Side-chain replacements in a minibinder against a MIP18 family-like protein

The target was a MIP18 family-like domain-containing protein from Burkholderiales.

Target sequence: MNESRAAAFARIPYEGPPEWREPVLNALARVVDPEIALTIVDVGLVYGVRLQDRIAAILLTTTSAACPLADSIADDVESELMQVLPAGWAVDLELTWTPEWTPERMSPAARKFMGW

Starting minibinder sequence: QQYYNLPSPEQRAAAEELVLGQARRRAARRGRTLTAAEEAAALDRFFRNFERFIARYFELLPDGRLRRRDRPVR

Here is the predicted structure of the unmutated complex.
Amino acid sequence: MNESRAAAFARIPYEGPPEWREPVLNALARVVDPEIALTIVDVGLVYGVRLQDRIAAILLTTTSAACPLADSIADDVESELMQVLPAGWAVDLELTWTPEWTPERMSPAARKFMGW
Amino acid sequence: QQYYNLPSPEQRAAAEELVLGQARRRAARRGRTLTAAEEAAALDRFFRNFERFIARYFELLPDGRLRRRDRPVR
């Protein structure tokens, strides 16, 4: 578990104070993509994280630009991050499909979990 | 890796637990408890969405295995 989680986290670009990297990434790892039933970290939906000037900027994608669940995932991301960020911080979410998501973005642990 | 398997019954059961857990947490944030019908609907949506995800990226072969498509279906 710890090594699998660390491998998934290592694939996410992070800019910010080093002491906040794991709490923030752990919060993101509690968000489940209901289409795949894996965390958004393991699916590879988190393209980047930046903590600066009391803003946690998260670059997200979905498995399809027509995904009907994108707003639900975004709401869950904001909810989980607000539970761990200090008072006075805001969450800034950006959805993008450039580059387009592919199954290669799934973590090795996620692929093993799927039997892949 | 060119060939893949559908998730096992154990993997599907674990996925169902994650889906239900998330749905229950969302409801609890709004002061609600899901009914059995609502839980069943959440799982039904998951199965339909998962089938669509699989079909988009994989072709089901006659032997029951999956092959990753060269290009995803819309």

All structures and outcomes below came from computational prediction, and none was confirmed by experiment.

Step 1. With asparagine in place of Gln11 and tryptophan in place of Tyr57, the binder scored far above the starting design. In its first helix, Asn11 still touched target Phe113 but lost glutamine's hydrogen bond to that residue's backbone and its contact with target Met114. In the second helix, Trp57 gave up a hydrogen bond to the backbone of target Thr63 and covered target Thr102 as well as Trp101 and Pro103. The broader ring may have suited this surface, although neither replacement was isolated. This became the working design.

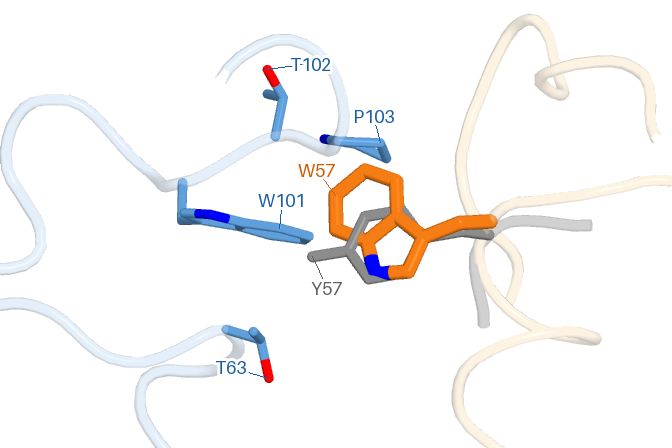
Tryptophan (orange) in place of Tyr57 (gray), with target Thr63, Trp101, Thr102 and Pro103 in blue. Only one of the repeated predictions is pictured each time, with dashes for its possible hydrogen bonds; the discussion ignores those that don't recur across predictions.

Step 2. Tyrosine in place of both Leu18 and Val19, asparagine in place of Arg29 and tryptophan in place of Phe58 were computed to be highly unfavorable. The original residues had touched target Val32, Ala37, Asp76, Ser79, Pro103, Met114 and Trp116. The variant could not be placed reliably on the target, so no single cause could be identified.

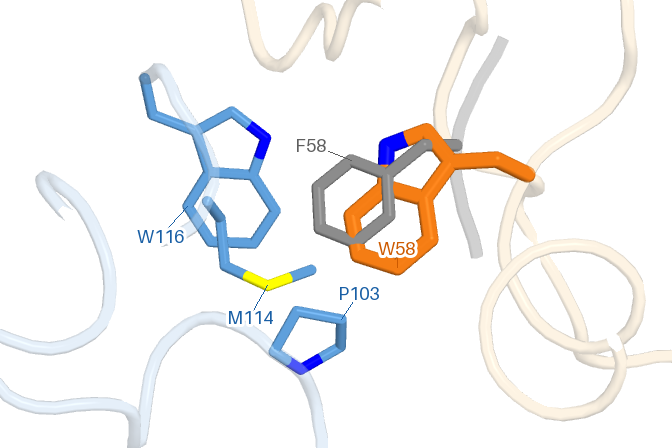
Tryptophan in place of Phe58, with target Pro103, Met114 and Trp116.

Step 3. Histidine in place of Arg68 left predicted affinity about level and was not kept. From the second strand, histidine still reached target Pro103, Glu104 and Trp116 but formed no salt bridge to the glutamate, suggesting that this charge pair contributed little.

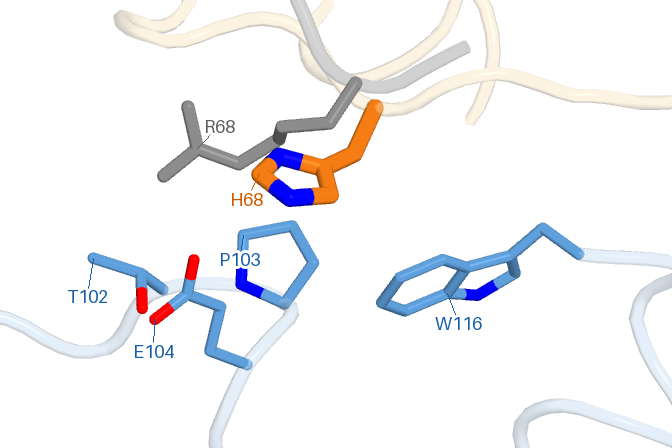
Histidine in place of Arg68, with target Pro103, Glu104 and Trp116.

Step 4. With proline in place of Leu6 and leucine in place of Ala15, predicted affinity fell sharply. Loop position 6 let go of target Phe113 as Leu15 settled against it, and binder Leu18 and Phe53 lost target Val32 and Met114, respectively. Either a stiffer loop or a bulkier first helix could have been responsible.

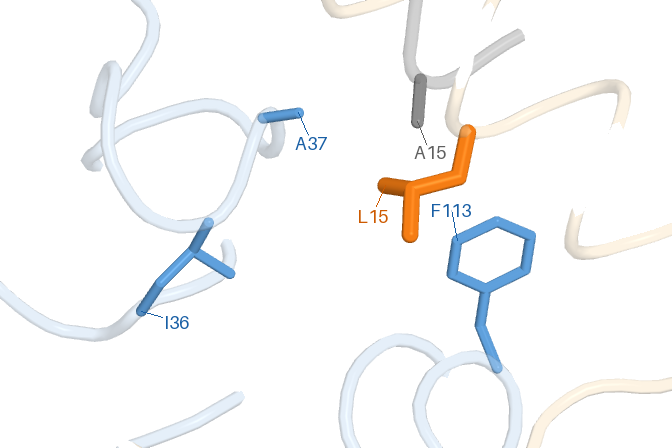
Leucine in place of Ala15, with target Ile36, Ala37 and Phe113.

Step 5. Tryptophan in place of Phe58, this time alone, scored below the working design. The larger ring on the first strand kept target Pro103 and Trp116 but lost Met114, while binder Arg68 parted from target Trp116. Phenylalanine apparently fitted this patch more closely.

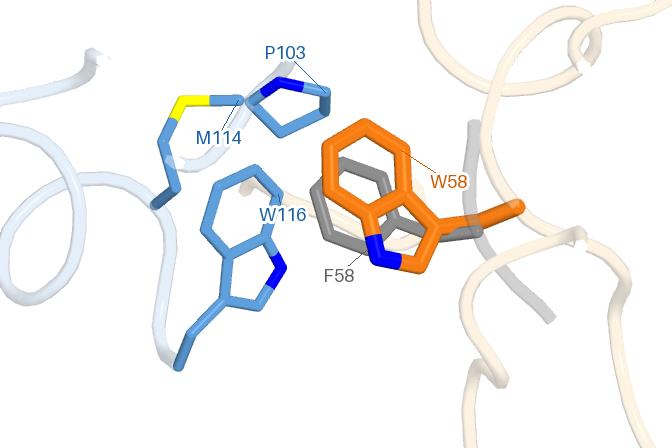
Tryptophan in place of Phe58, beside target Pro103, Met114 and Trp116.

Step 6. Histidine in place of Phe47 was predicted to improve binding and joined the working design. Neither side chain at this second-helix position made lasting contact with the target. Binder Phe50 gained target Met114 as Phe58 lost it, and binder Phe53 gained target Glu35. The benefit was presumably indirect, and the contacts did not establish its cause.

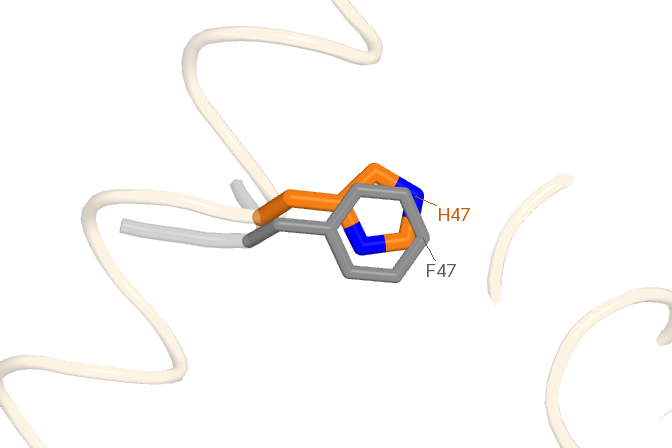
Histidine in place of Phe47, with no target residue near enough to show.

Step 7. Leucine in place of Ala15, on its own, underperformed in silico. Alanine had only grazed target Ala37 and Phe113, whereas leucine pressed against both and target Leu38. However, binder Leu18, Phe50 and Phe53 lost target Val32, Ile36 and Met114, respectively. The added bulk may have wedged the helices away from their other partners.

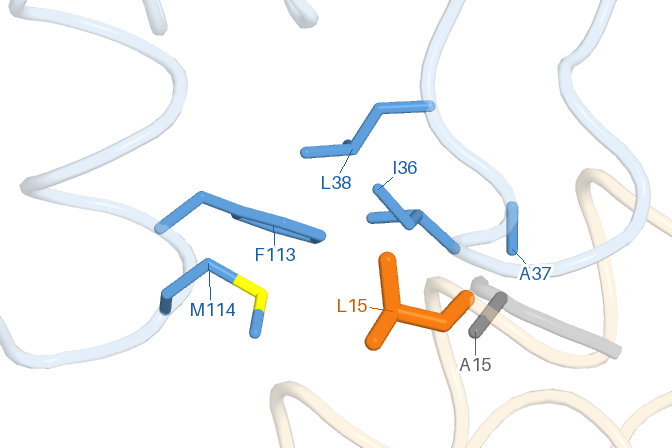
Leucine in place of Ala15, with target Ala37, Leu38 and Phe113.

Step 8. Predicted affinity fell with isoleucine in place of Trp57. The smaller, branched side chain retained target Trp101 and Pro103 but not Thr102, and neighboring binder Phe58 lost target Pro103. This suggested that the site rewarded a broad, flat ring more than hydrophobicity alone.

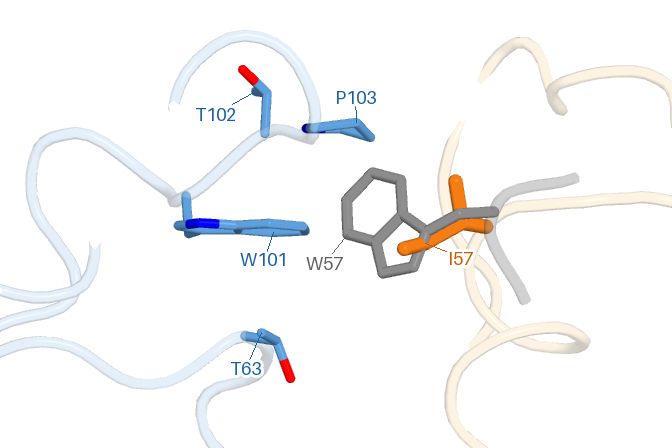
Isoleucine in place of Trp57, with target Trp101, Thr102 and Pro103.

Step 9. Tyrosine in place of Arg29 was computed to be unfavorable. This first-helix position exchanged a salt bridge with target Asp76 for a hydrogen bond to target Glu80 and packing along target Ser79, Glu80 and Gln83. Accommodating the ring may have shifted the binder, since its Phe53 again lost target Met114.

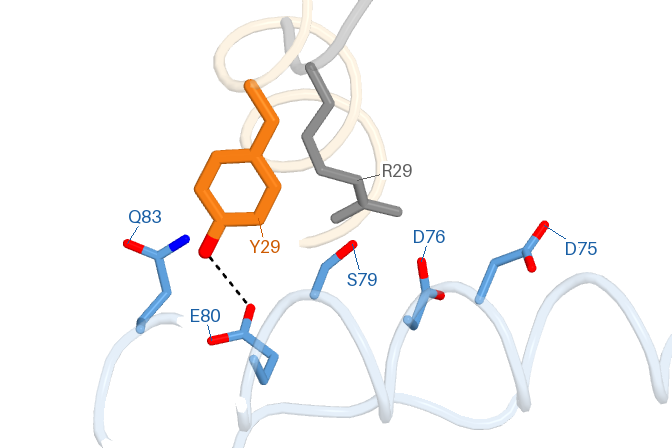
Tyrosine in place of Arg29, with target Asp76, Ser79, Glu80 and Gln83.

Step 10. Phenylalanine in place of Tyr4 and serine in place of Asn49 scored about even with the working design, and neither was adopted. Loop position 4 stayed off the target. Ser49, in the second helix, remained against target Glu35 and added a hydrogen bond to its backbone, perhaps offset by binder Phe53 losing that same residue.

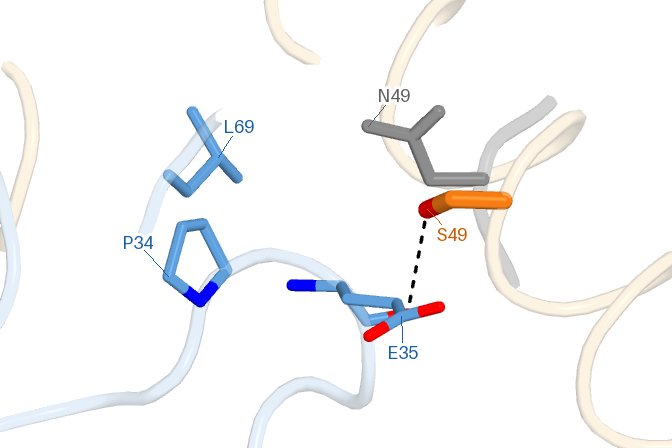
Serine in place of Asn49, with target Pro34, Glu35 and Leu69.

Step 11. Serine in place of Arg29 was computed to be neutral and was not carried forward. The salt bridge to target Asp76 and the contact with target Ser79 disappeared, while binder Arg56 paired with target Glu100. Either the original bridge was worth little, as is common for exposed charges, or the new one compensated.

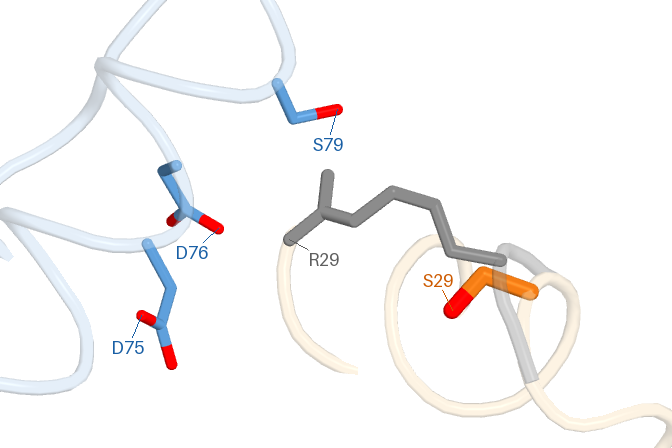
Serine in place of Arg29, with target Asp75, Asp76 and Ser79.

Step 12. Asparagine in place of Arg56 and tryptophan in place of Phe58 were predicted to impair binding severely. Position 56, in the second helix, lost a marginal contact with target Ser64, and Trp58 held target Pro103 without Trp116. Tryptophan had already scored poorly here, but the share due to asparagine remained unresolved.

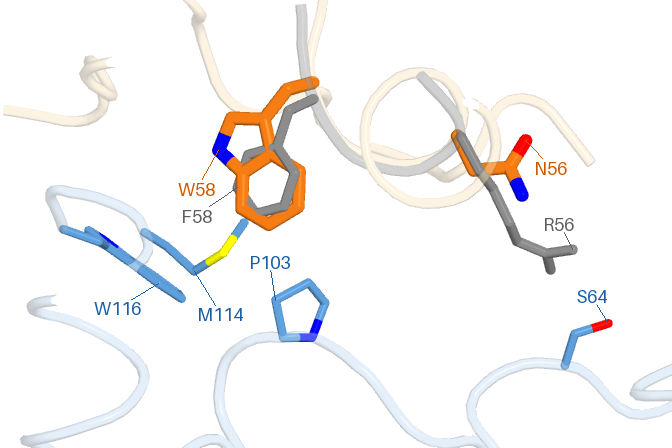
Asparagine in place of Arg56 and tryptophan in place of Phe58, with target Ser64, Pro103, Met114 and Trp116.

Step 13. Leucine in place of Ala15 and methionine in place of Val19 scored below the working design. Methionine rested on target Ala37 as valine had. Leu15 repeated its contacts from step 7, and binder Leu18 and Phe50 again lost target Val32 and Ile36. A more flexible neighbor evidently did not relieve the presumed crowding.

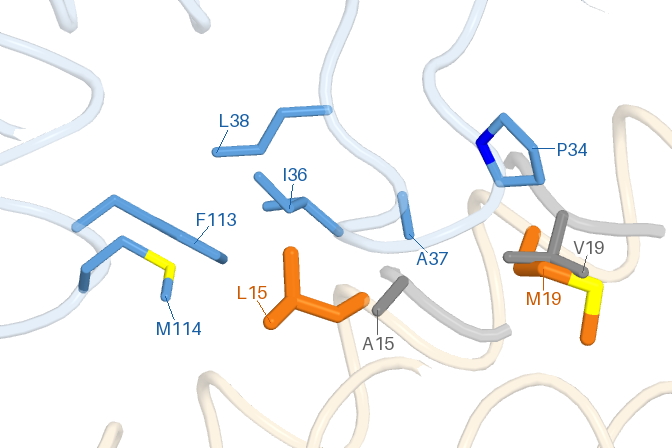
Leucine in place of Ala15 and methionine in place of Val19, with target Ile36, Ala37, Leu38 and Phe113.

Step 14. With arginine in place of Tyr4, predicted affinity rose, and the variant became the working design. Neither residue engaged the target consistently, but a backbone-to-backbone hydrogen bond appeared between Leu66, in the binder's second strand, and target Gly115. The replacement may have helped indirectly, by letting that strand settle against the target's C-terminal end.

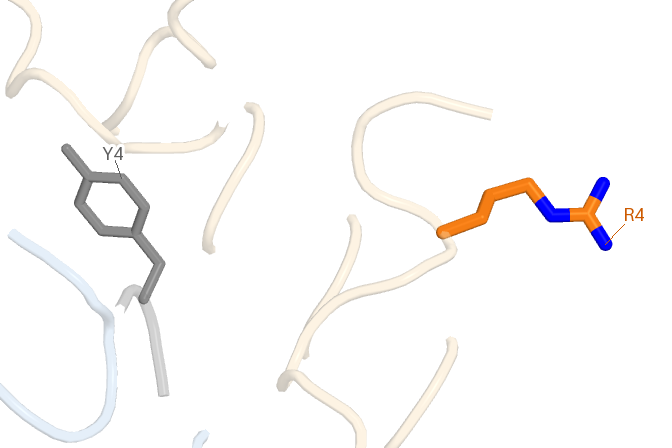
Arginine in place of Tyr4, with the earlier binder overlaid on the new pose and no target residue near enough to show.

Step 15. Aspartate in place of Arg29 underperformed in silico. The salt bridge to target Asp76 and a hydrogen bond to target Ser79 vanished, as did the bond between binder Leu66 and target Gly115. Because serine had been tolerated, repulsion from target Asp76 and Glu80 was a likelier cause than the missing bridge alone.

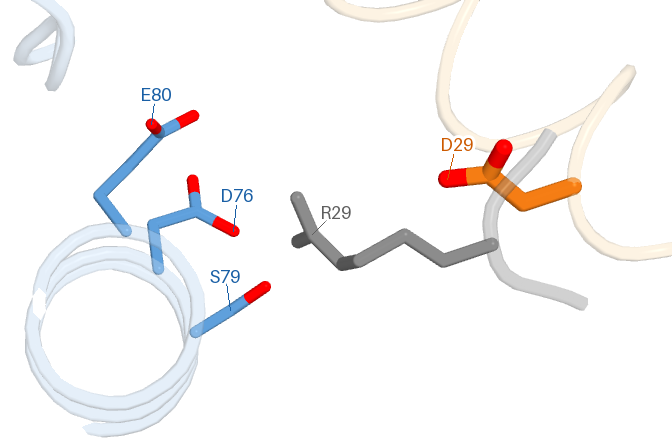
Aspartate in place of Arg29, with target Asp76, Ser79 and Glu80.

Step 16. Tyrosine in place of Phe46 made little difference to predicted binding and was set aside. Either ring, projecting from the second helix, lay across target Glu35, Ile36 and Ala37. The hydroxyl found no hydrogen-bond partner on the target, and binder Leu66 lost its bond to target Gly115 without evident cost.

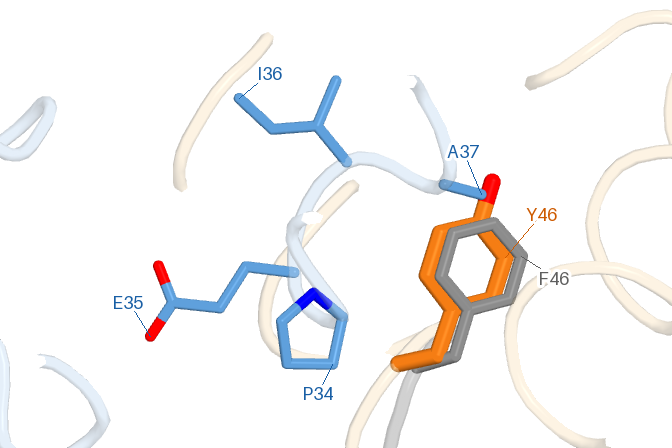
Tyrosine in place of Phe46, with target Glu35, Ile36 and Ala37.

Step 17. Arginine in place of Ile54 was predicted to impair binding. Isoleucine had reached from the second helix to target Met114, whereas arginine made no stable contact. No other contacts changed, which pointed to a need for nonpolar packing against the methionine.

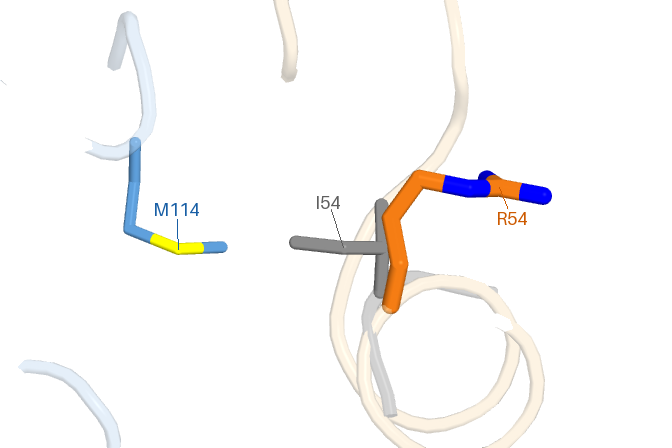
Arginine in place of Ile54, with target Met114.

Step 18. Histidine in place of Asn49 scored on a par with the working design and was not retained. Both residues lay against target Glu35, consistent with a position tolerant of different polar side chains.

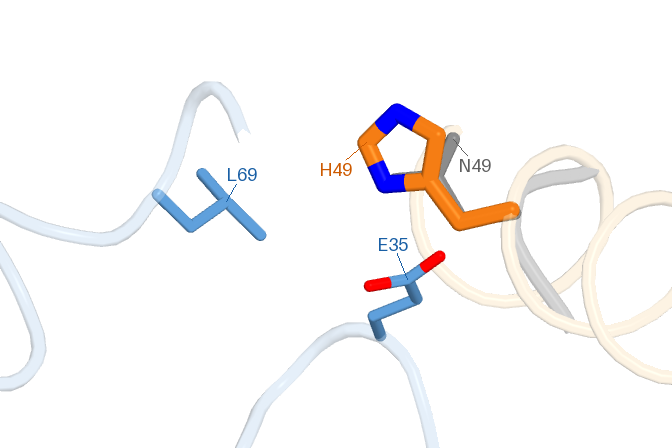
Histidine in place of Asn49, with target Glu35 and Leu69.

Step 19. Asparagine in place of Leu18, glutamate in place of Asp44, tyrosine in place of Phe46 and aspartate in place of Asn49 together outperformed the working design in silico, and all were kept. Asn18, in the first helix, preserved contact with target Val32 and added both packing against target Ala37 and a hydrogen bond to its backbone. Position 44 stayed off the interface, while Tyr46 and Asp49 kept their predecessors' contacts. The new hydrogen bond was a plausible contributor, but its effect was not isolated.

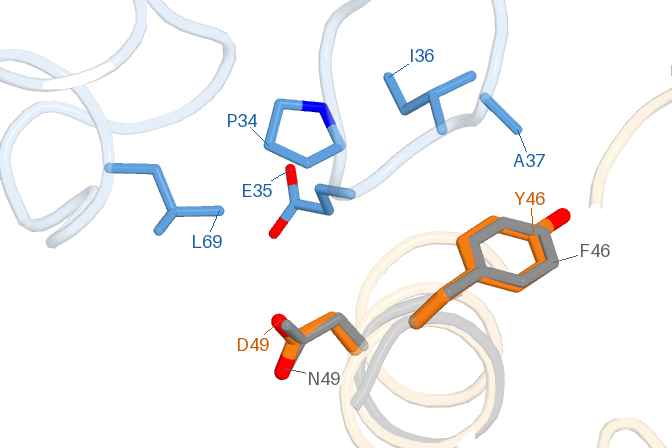
Tyrosine in place of Phe46 and aspartate in place of Asn49, with target Glu35, Ile36, Ala37 and Leu69.

The design from step 19 was the best overall, scoring far above the start with a confidently predicted interface. It carried Arg4, Asn11, Asn18, Glu44, Tyr46, His47, Asp49 and Trp57.

Final sequence: QQYRNLPSPENRAAAEENVLGQARRRAARRGRTLTAAEEAAALERYHRDFERFIARWFELLPDGRLRRRDRPVR

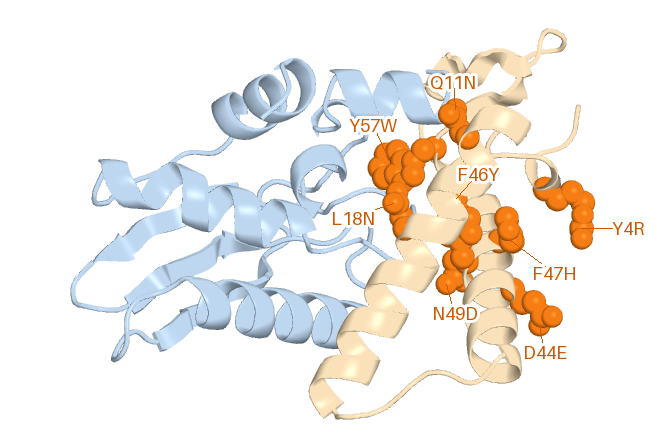
The final complex, with the target pale blue, the binder pale orange and side chains that differ from the start as orange spheres.

The predictions favored a binder with a closely fitted nonpolar face: tryptophan at 57 over target Trp101 to Pro103, phenylalanine at 58 against target Pro103, Met114 and Trp116, and isoleucine at 54 on target Met114. Aromatic rings at 46, 50 and 53 covered the target's Glu35 to Ala37 loop, and many lower-scoring variants lost the contact between binder Phe53 and target Met114. Around this face, the best design used amide side chains at 11, 18 and 22 to hydrogen-bond to the target backbone, and arginines at 26 and 29 to pair with target Asp76. Binder position 49 tolerated several polar residues, and the salt bridges from 29 and 68 appeared dispensable. The predictions argued against leucine's bulk at 15, tryptophan at 58, isoleucine at 57, arginine at 54, and aspartate or tyrosine at 29, even where these added local contacts.